Antibody substitutions against an argininosuccinate synthase-like domain

The target is an argininosuccinate synthase-like N-terminal domain-containing protein from Eumetazoa, and the sequence may cover just one domain. Its site combines strands bearing hydrophobic side chains with charged residues on nearby helices and loops.

Target sequence: MAEPPCKKPNKDGEPQIVVLAYSGGLDTSCILLWLIEQGYDVIAYTADVGQDDDFEEIRTKALKVGAKKVIHSSEVAQST

The binder is an antibody Fv, starting from: VH: QVQLQQPGAELVKPGASVKLSCKASGYTFTNAFMHWVKQRPGHGLEWIGEIFPLLNYINYNEKIQKKATLTADKSSSTAFMQLSSLTSEDSAVYYCAREYIAYGNAVWGAGTTVTVSS VL: DILLTQSPAILSVSPGERVSFSCRASQSVEKYLHWYQQRTNGSPRLLIKYATELNSGIPSRFSGSGSGTDFTLSINSVESEDIANYYCQQIFSSRPTFGSGTKLEIK

This is the structural model for those sequences.
Amino acid sequence: MAEPPCKKPNKDGEPQIVVLAYSGGLDTSCILLWLIEQGYDVIAYTADVGQDDDFEEIRTKALKVGAKKVIHSSEVAQST
Amino acid sequence: QVQLQQPGAELVKPGASVKLSCKASGYTFTNAFMHWVKQRPGHGLEWIGEIFPLLNYINYNEKIQKKATLTADKSSSTAFMQLSSLTSEDSAVYYCAREYIAYGNAVWGAGTTVTVSS
Amino acid sequence: DILLTQSPAILSVSPGERVSFSCRASQSVEKYLHWYQQRTNGSPRLLIKYATELNSGIPSRFSGSGSGTDFTLSINSVESEDIANYYCQQIFSSRPTFGSGTKLEIK
């Protein structure tokens, strides 16, 4: 294949969104890159299971790999 | 074709609350971040927070006194910001702005001017 | 928090001149910086995304450059409609911040 496929637009003509559970590890970083190569815009979704300390590091890593946005599960829980 | 409709003005008394609306059209409401931004007369822009309705994700600016509560009604494609315990320092224009996943705030409402008067 | 310092506070130039707006971040924001224009009594308007990408519908006289901590917005030939305040915004951190702004005046 000489050229990668084009991004797949949604009904609004914008790229399709995928929410990926992201740990900052190699496995999820490879999945993130693969989704980007498939033409998706990826929101990295990170979890906090009782520790506050790694979120900015994981966030920064996700952005450097190519995630468009990073959100954190404790902020979702706070909205209730 | 993307539009955000905000009421033009709200006059409120000190100590009261006001609920500002931002009605969205021309896009899939749940698939974009809605931001709220404050601008006092003669001042710059102050980020209040964002909401992502699909996941009910809300992120507030932690460096300012909490005045705002963000909500969204998916059925009416409307985002809301309630401001509480109003003082004269809350007199400002409040904008809503749509972000399609870190593409910047490409669409802005016209803003609601809130005037807190005794 | 990432502080964005814009200088100067006011730029005053003649029509047709080239003008540049500076935005400096207190720490690296990589390319995650946007530029906005706000005309008197208007809403902010997105000009430049990710430091360098011209937003759809923005005239080609606008351009952006820089990465890390030092960013520049440029207008290569200023027109009277460019009278406005200009703001940078970082989206690198989970709490986006705006710069203090630079007002453009036309002599």

Every structure and outcome here is computed, with nothing measured in a laboratory. H: marks the binder's heavy chain and L: its light chain, while unprefixed residues belong to the target. Numbering runs sequentially along each chain.

Initially, H:Phe33, H:Phe52, H:Leu55 and H:Tyr57 cover the target's Val19, Ile43 and Ile71. H:Glu50 and H:Glu99 form salt bridges with Lys69, and the light chain meets the helix carrying Arg59, Leu63 and Lys64. Each mutant is made from, and compared with, the running best, beginning with this design.

Do H:Leu55→Val and H:Tyr57→Met cost anything in binding?

Prediction: Yes, some binding is lost, so the starting design stays. In CDR-H2, the shorter valine gives up leucine's contact with Val19. Methionine reaches Tyr45, Ile71 and Ser73 but lacks tyrosine's hydrogen bond to Glu75. L:Tyr32 also leaves Leu63. Either substitution could be responsible.

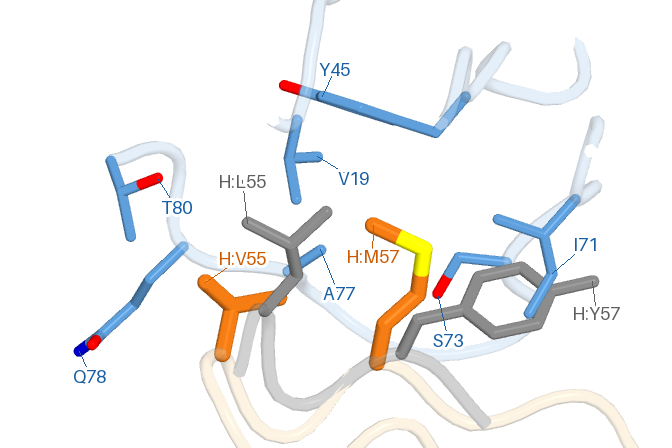
H:Leu55→Val and H:Tyr57→Met near Val19, Tyr45 and Ile71, with the old binder overlaid on the new pose (old side chains gray, new orange, target blue). Here and below, any dashes link polar atoms that lie close in one sampled model; the text follows the consensus of the predictions, so the two can differ.

Is a mutant with H:Leu55→Val, H:Ile101→Pro and L:Tyr32→Phe at least as good as the running best?

Prediction: Yes, it surpasses it, and all three carry forward. H:Val55 only grazes Ile71. In CDR-H3, proline keeps isoleucine's contacts with Ile17 and Ile43 but drops Lys68. In CDR-L1, phenylalanine still rests on Leu63, without the hydrogen bond to its backbone. These losses do not explain the gain; proline may steady the loop, but its effect is not isolated.

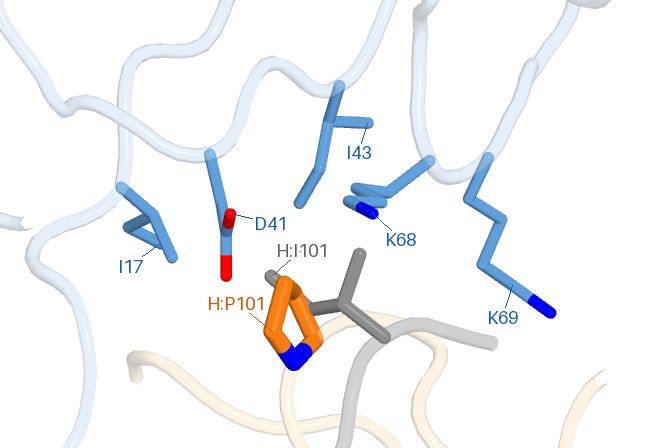
H:Ile101→Pro beside Ile17, Ile43 and Lys68.

Would H:Tyr57→Leu hurt how the binder sticks?

Prediction: Yes, it should hurt, and it is dropped. Tyrosine lies against Ile71 and hydrogen-bonds to Glu75, whereas leucine settles on Tyr45. The pose shifts, and H:Arg98 loses its salt bridge with Glu14. Hydrophobicity alone seems insufficient here.

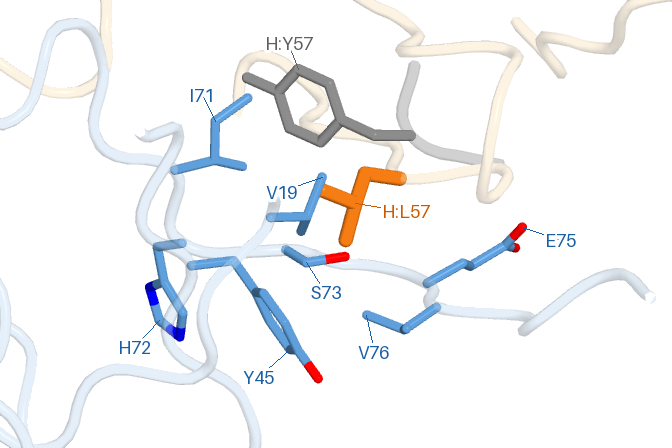
H:Tyr57→Leu near Tyr45, Ile71 and Glu75.

Do L:Phe32→Ile and L:Tyr50→His strengthen the binder's hold?

Prediction: No, binding weakens, and neither is kept. Phenylalanine covers Leu63 and the CDR-L2 tyrosine brushes Lys68, but neither replacement keeps a steady contact, perhaps for lack of reach. L:Ser93 also loses its backbone hydrogen bond to Arg59.

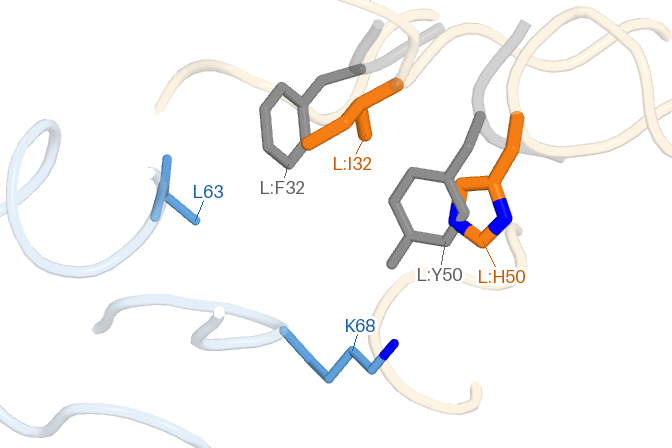
L:Phe32→Ile and L:Tyr50→His with Leu63 and Lys68.

Do H:Phe33→Met and H:Asn56→Ile make a better binder?

Prediction: No, a far worse one, which is discarded. The CDR-H1 phenylalanine spans Ile43, Lys69 and Ile71, while methionine retains only Lys69. H:56 skims Val76 before and after. Uncovering the isoleucines is the likelier cause, though the substitutions are not tested separately.

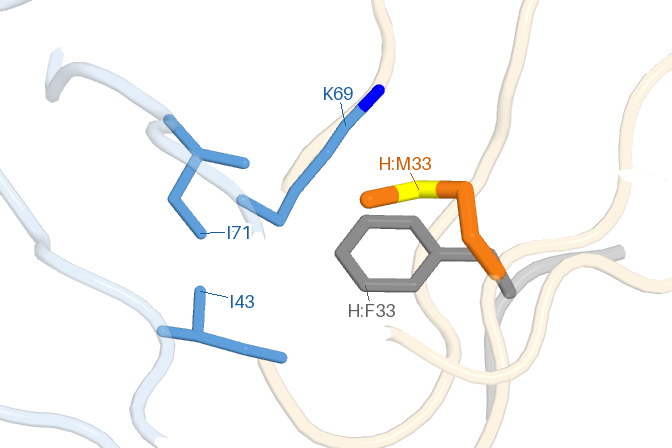
H:Phe33→Met facing Ile43, Lys69 and Ile71.

Is there a binding cost to H:Tyr57→His, H:Tyr103→Thr and L:Ser94→Thr?

Prediction: Yes, binding drops, and the running best stands. Histidine keeps Ile71 but loses Glu75. In CDR-H3, H:103 trades Pro15 for Glu14, and H:Tyr100 also leaves Pro15. L:94, in CDR-L3, remains peripheral. Shrinking either tyrosine could account for the decline.

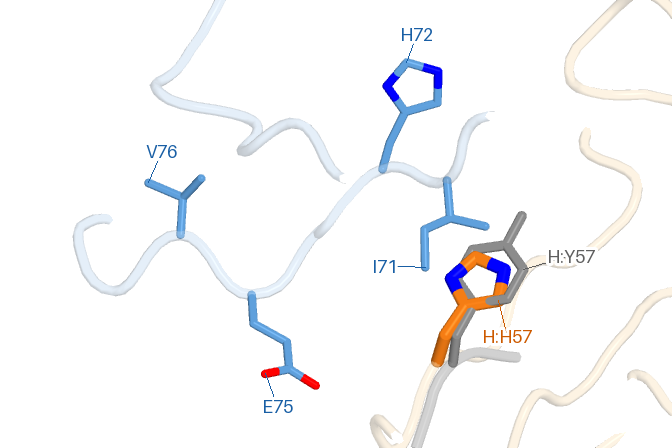
H:Tyr57→His beside Ile71 and Glu75.

Does H:Phe52→Asp match or beat the running best?

Prediction: No, it falls far short and is rejected. This CDR-H2 ring sits on Val19, Ile43 and Ile71. With aspartate, the binder cannot be placed reliably, so its new contacts are unknown. A small, charged side chain probably suits this hydrophobic patch poorly.

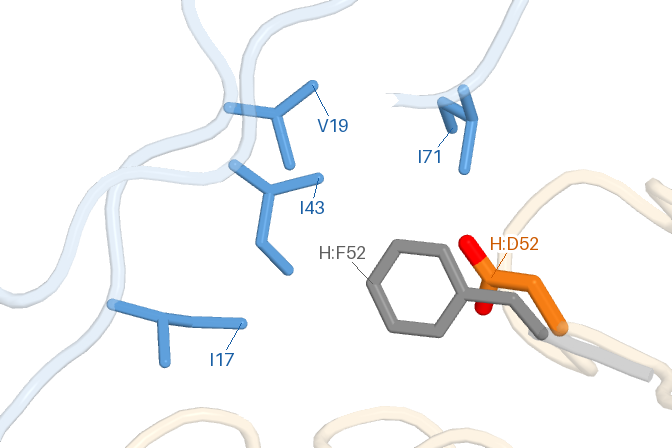
H:Phe52→Asp, overlaid on the earlier design's pose, near Val19, Ile43 and Ile71.

Would H:Ala106→Ser harm binding?

Prediction: No, it should actually help, and it joins the running best. Neither side chain at this CDR-H3 position steadily touches the target. Elsewhere, H:Thr28 gains hydrogen bonds to Glu14 and H:Glu99 nestles against Lys69, while H:Arg98 loses its salt bridge and H:Tyr100 its contact with Ile17 and bond to Pro15's backbone. The benefit is presumably indirect, perhaps through loop shape.

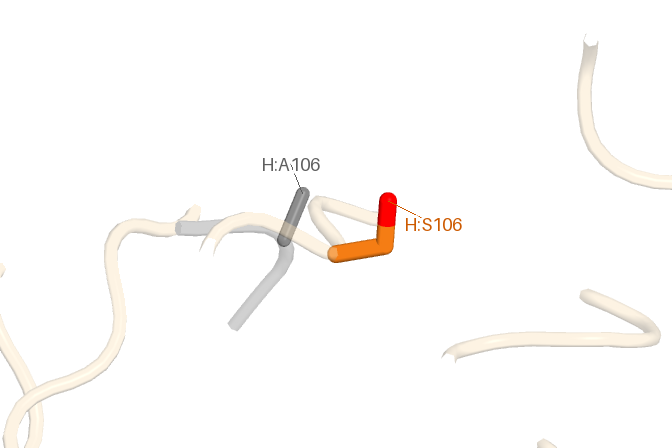
H:Ala106→Ser, with no target residue close enough to draw.

Do H:Leu54→Tyr and H:Tyr57→His tighten the binder's grip?

Prediction: No, binding becomes much weaker, and both are dropped. The new CDR-H2 tyrosine presses on Val19, which leucine only brushes, and histidine keeps Ile71. However, the pose shifts, and H:Thr28 and H:Tyr100 lose their hydrogen bonds to Glu14. Added bulk may displace the binder, though the histidine could also contribute.

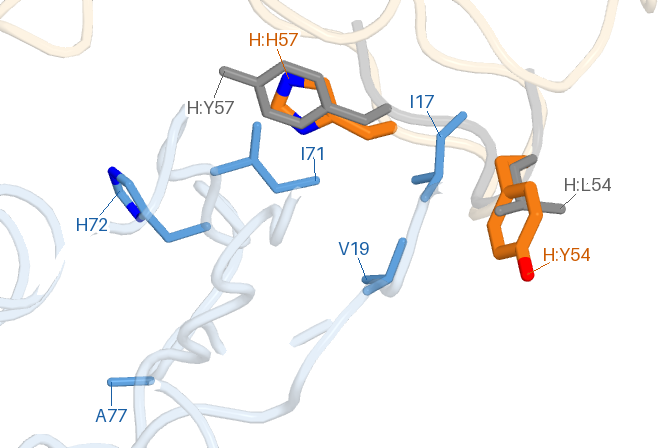
H:Leu54→Tyr and H:Tyr57→His near Ile17, Val19 and Ile71.

Is the binder better with H:Tyr27→Gln and H:Phe52→Tyr?

Prediction: No, it is worse, so neither stays. Glutamine loses a glancing CDR-H1 contact with Glu14. H:Tyr52 keeps Ile71 but leaves Val19 and Ile43, and in the shifted pose H:Thr28 no longer bonds to Glu14. As with aspartate, polarity at H:52 may be unwelcome, although the glutamine clouds that inference.

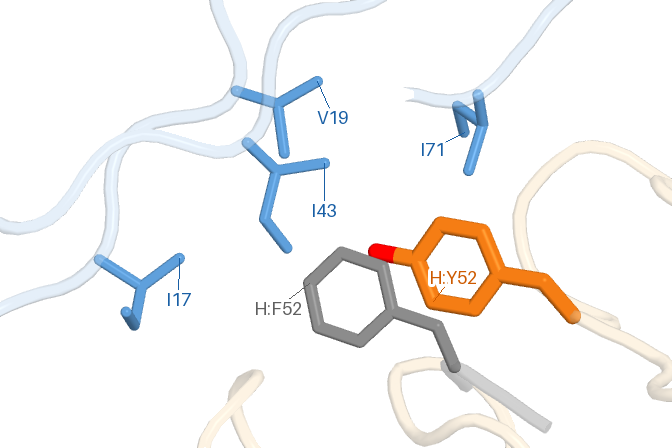
H:Phe52→Tyr beside Val19, Ile43 and Ile71.

Does H:Tyr57→Val cost any binding?

Prediction: Yes, a great deal, and tyrosine stays. Valine keeps the Ile71 contact and adds Tyr45, so the contacts do not explain the loss. Tyrosine has no Glu75 hydrogen bond in the current running best, suggesting that its size and shape matter as well.

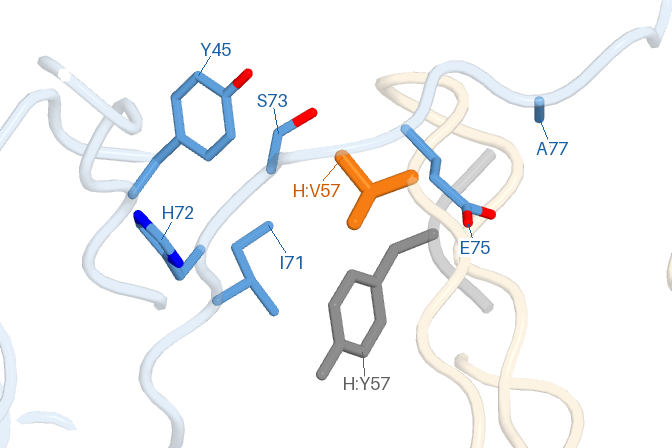
H:Tyr57→Val near Tyr45 and Ile71.

Does a mutant with H:Val55→Met and H:Ala102→Ser at least equal the running best?

Prediction: Yes, it exceeds it and becomes the running best. Where valine only grazes Ile71, the longer methionine lies across Val19, Tyr45 and Ile71, although H:Phe52 leaves Val19. In CDR-H3, serine retains alanine's backbone hydrogen bond to Asp41 and adds another through its hydroxyl. Both changes plausibly help.

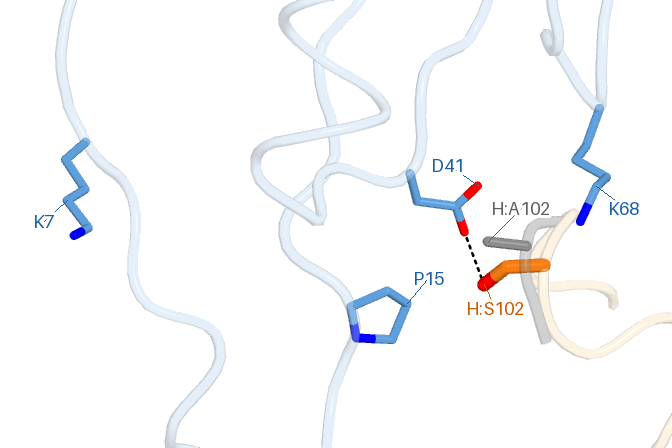
H:Ala102→Ser beside Asp41 and Lys68.

Would H:Pro53→Ala and H:Ser102→Ala impair binding?

Prediction: Yes, they are expected to, and both are discarded. H:Ala102 loses both hydrogen bonds to Asp41, which supports a role for serine. H:53 has no steady target contact either way, but removing proline might loosen CDR-H2, so the cause remains uncertain.

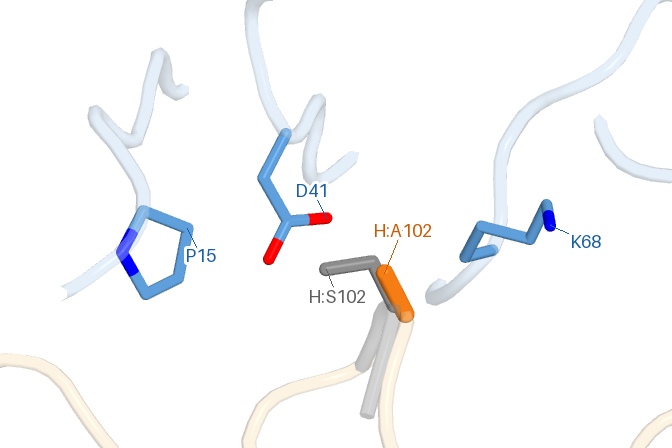
H:Ser102→Ala beside Asp41 and Lys68.

Does L:Ser93→Tyr strengthen the hold on the target?

Prediction: No, the hold weakens, and serine stays. This CDR-L3 position keeps its backbone hydrogen bond to Arg59, the ring adds contacts with Glu56 and Thr60, and L:Ser94 gains hydrogen bonds to Glu56. These gains leave the decline unexplained.

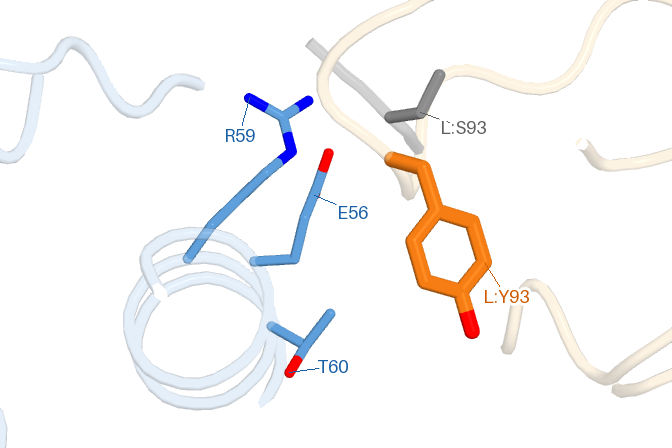
L:Ser93→Tyr near Glu56, Arg59 and Thr60.

Does L:Ser94→Phe make a better binder?

Prediction: No, a worse one, and it is not kept. Serine only skims Glu56 and Arg59, whereas phenylalanine lies against Phe55, Arg59 and His72. Here too, added contact brings no benefit, for no evident reason.

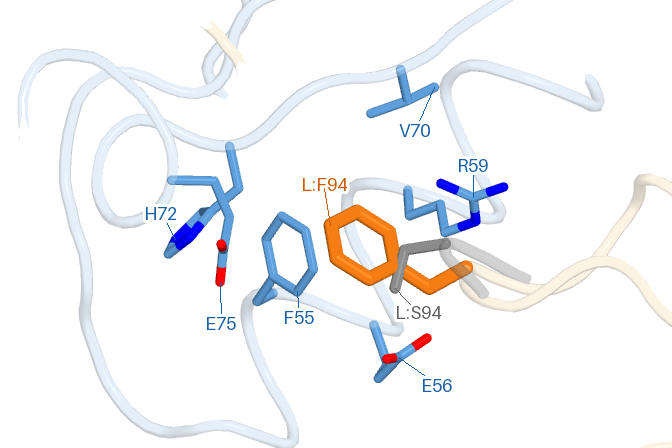
L:Ser94→Phe near Phe55, Arg59 and His72.

The best design overall carries H:Leu55→Met, H:Ile101→Pro, H:Ala102→Ser, H:Ala106→Ser and L:Tyr32→Phe. It is predicted to bind far better than the starting design, with moderate confidence in the modelled interface.

Final sequence: VH: QVQLQQPGAELVKPGASVKLSCKASGYTFTNAFMHWVKQRPGHGLEWIGEIFPLMNYINYNEKIQKKATLTADKSSSTAFMQLSSLTSEDSAVYYCAREYPSYGNSVWGAGTTVTVSS VL: DILLTQSPAILSVSPGERVSFSCRASQSVEKFLHWYQQRTNGSPRLLIKYATELNSGIPSRFSGSGSGTDFTLSINSVESEDIANYYCQQIFSSRPTFGSGTKLEIK

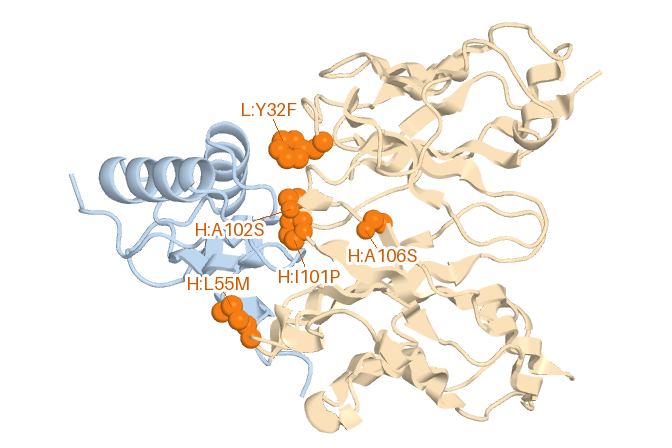
The whole final complex, with the target pale blue, the binder pale orange and side chains that differ from the start as orange spheres.

Against this target, the predictions favor hydrophobic cover over Val19, Ile43, Tyr45 and Ile71, supplied by phenylalanines at H:33 and H:52, methionine at H:55 and tyrosine at H:57, which can also bond to Glu75. Around that core they favor a serine at H:102 for Asp41, an aromatic ring at L:32 for Leu63, and H:Pro101 and H:Ser106 in CDR-H3. The salt bridges from H:Glu50 and H:Glu99 to Lys69, and from L:Glu30 to Lys64, appear in both the starting and final models, but no mutant tests them.

The predictions most clearly disfavor aspartate at H:52, smaller replacements for H:Tyr57, and bulky rings at L:93 or L:94, even when those rings touch more of the target. Evidence for the other positions, apart from H:106, comes from combined substitutions and is less certain.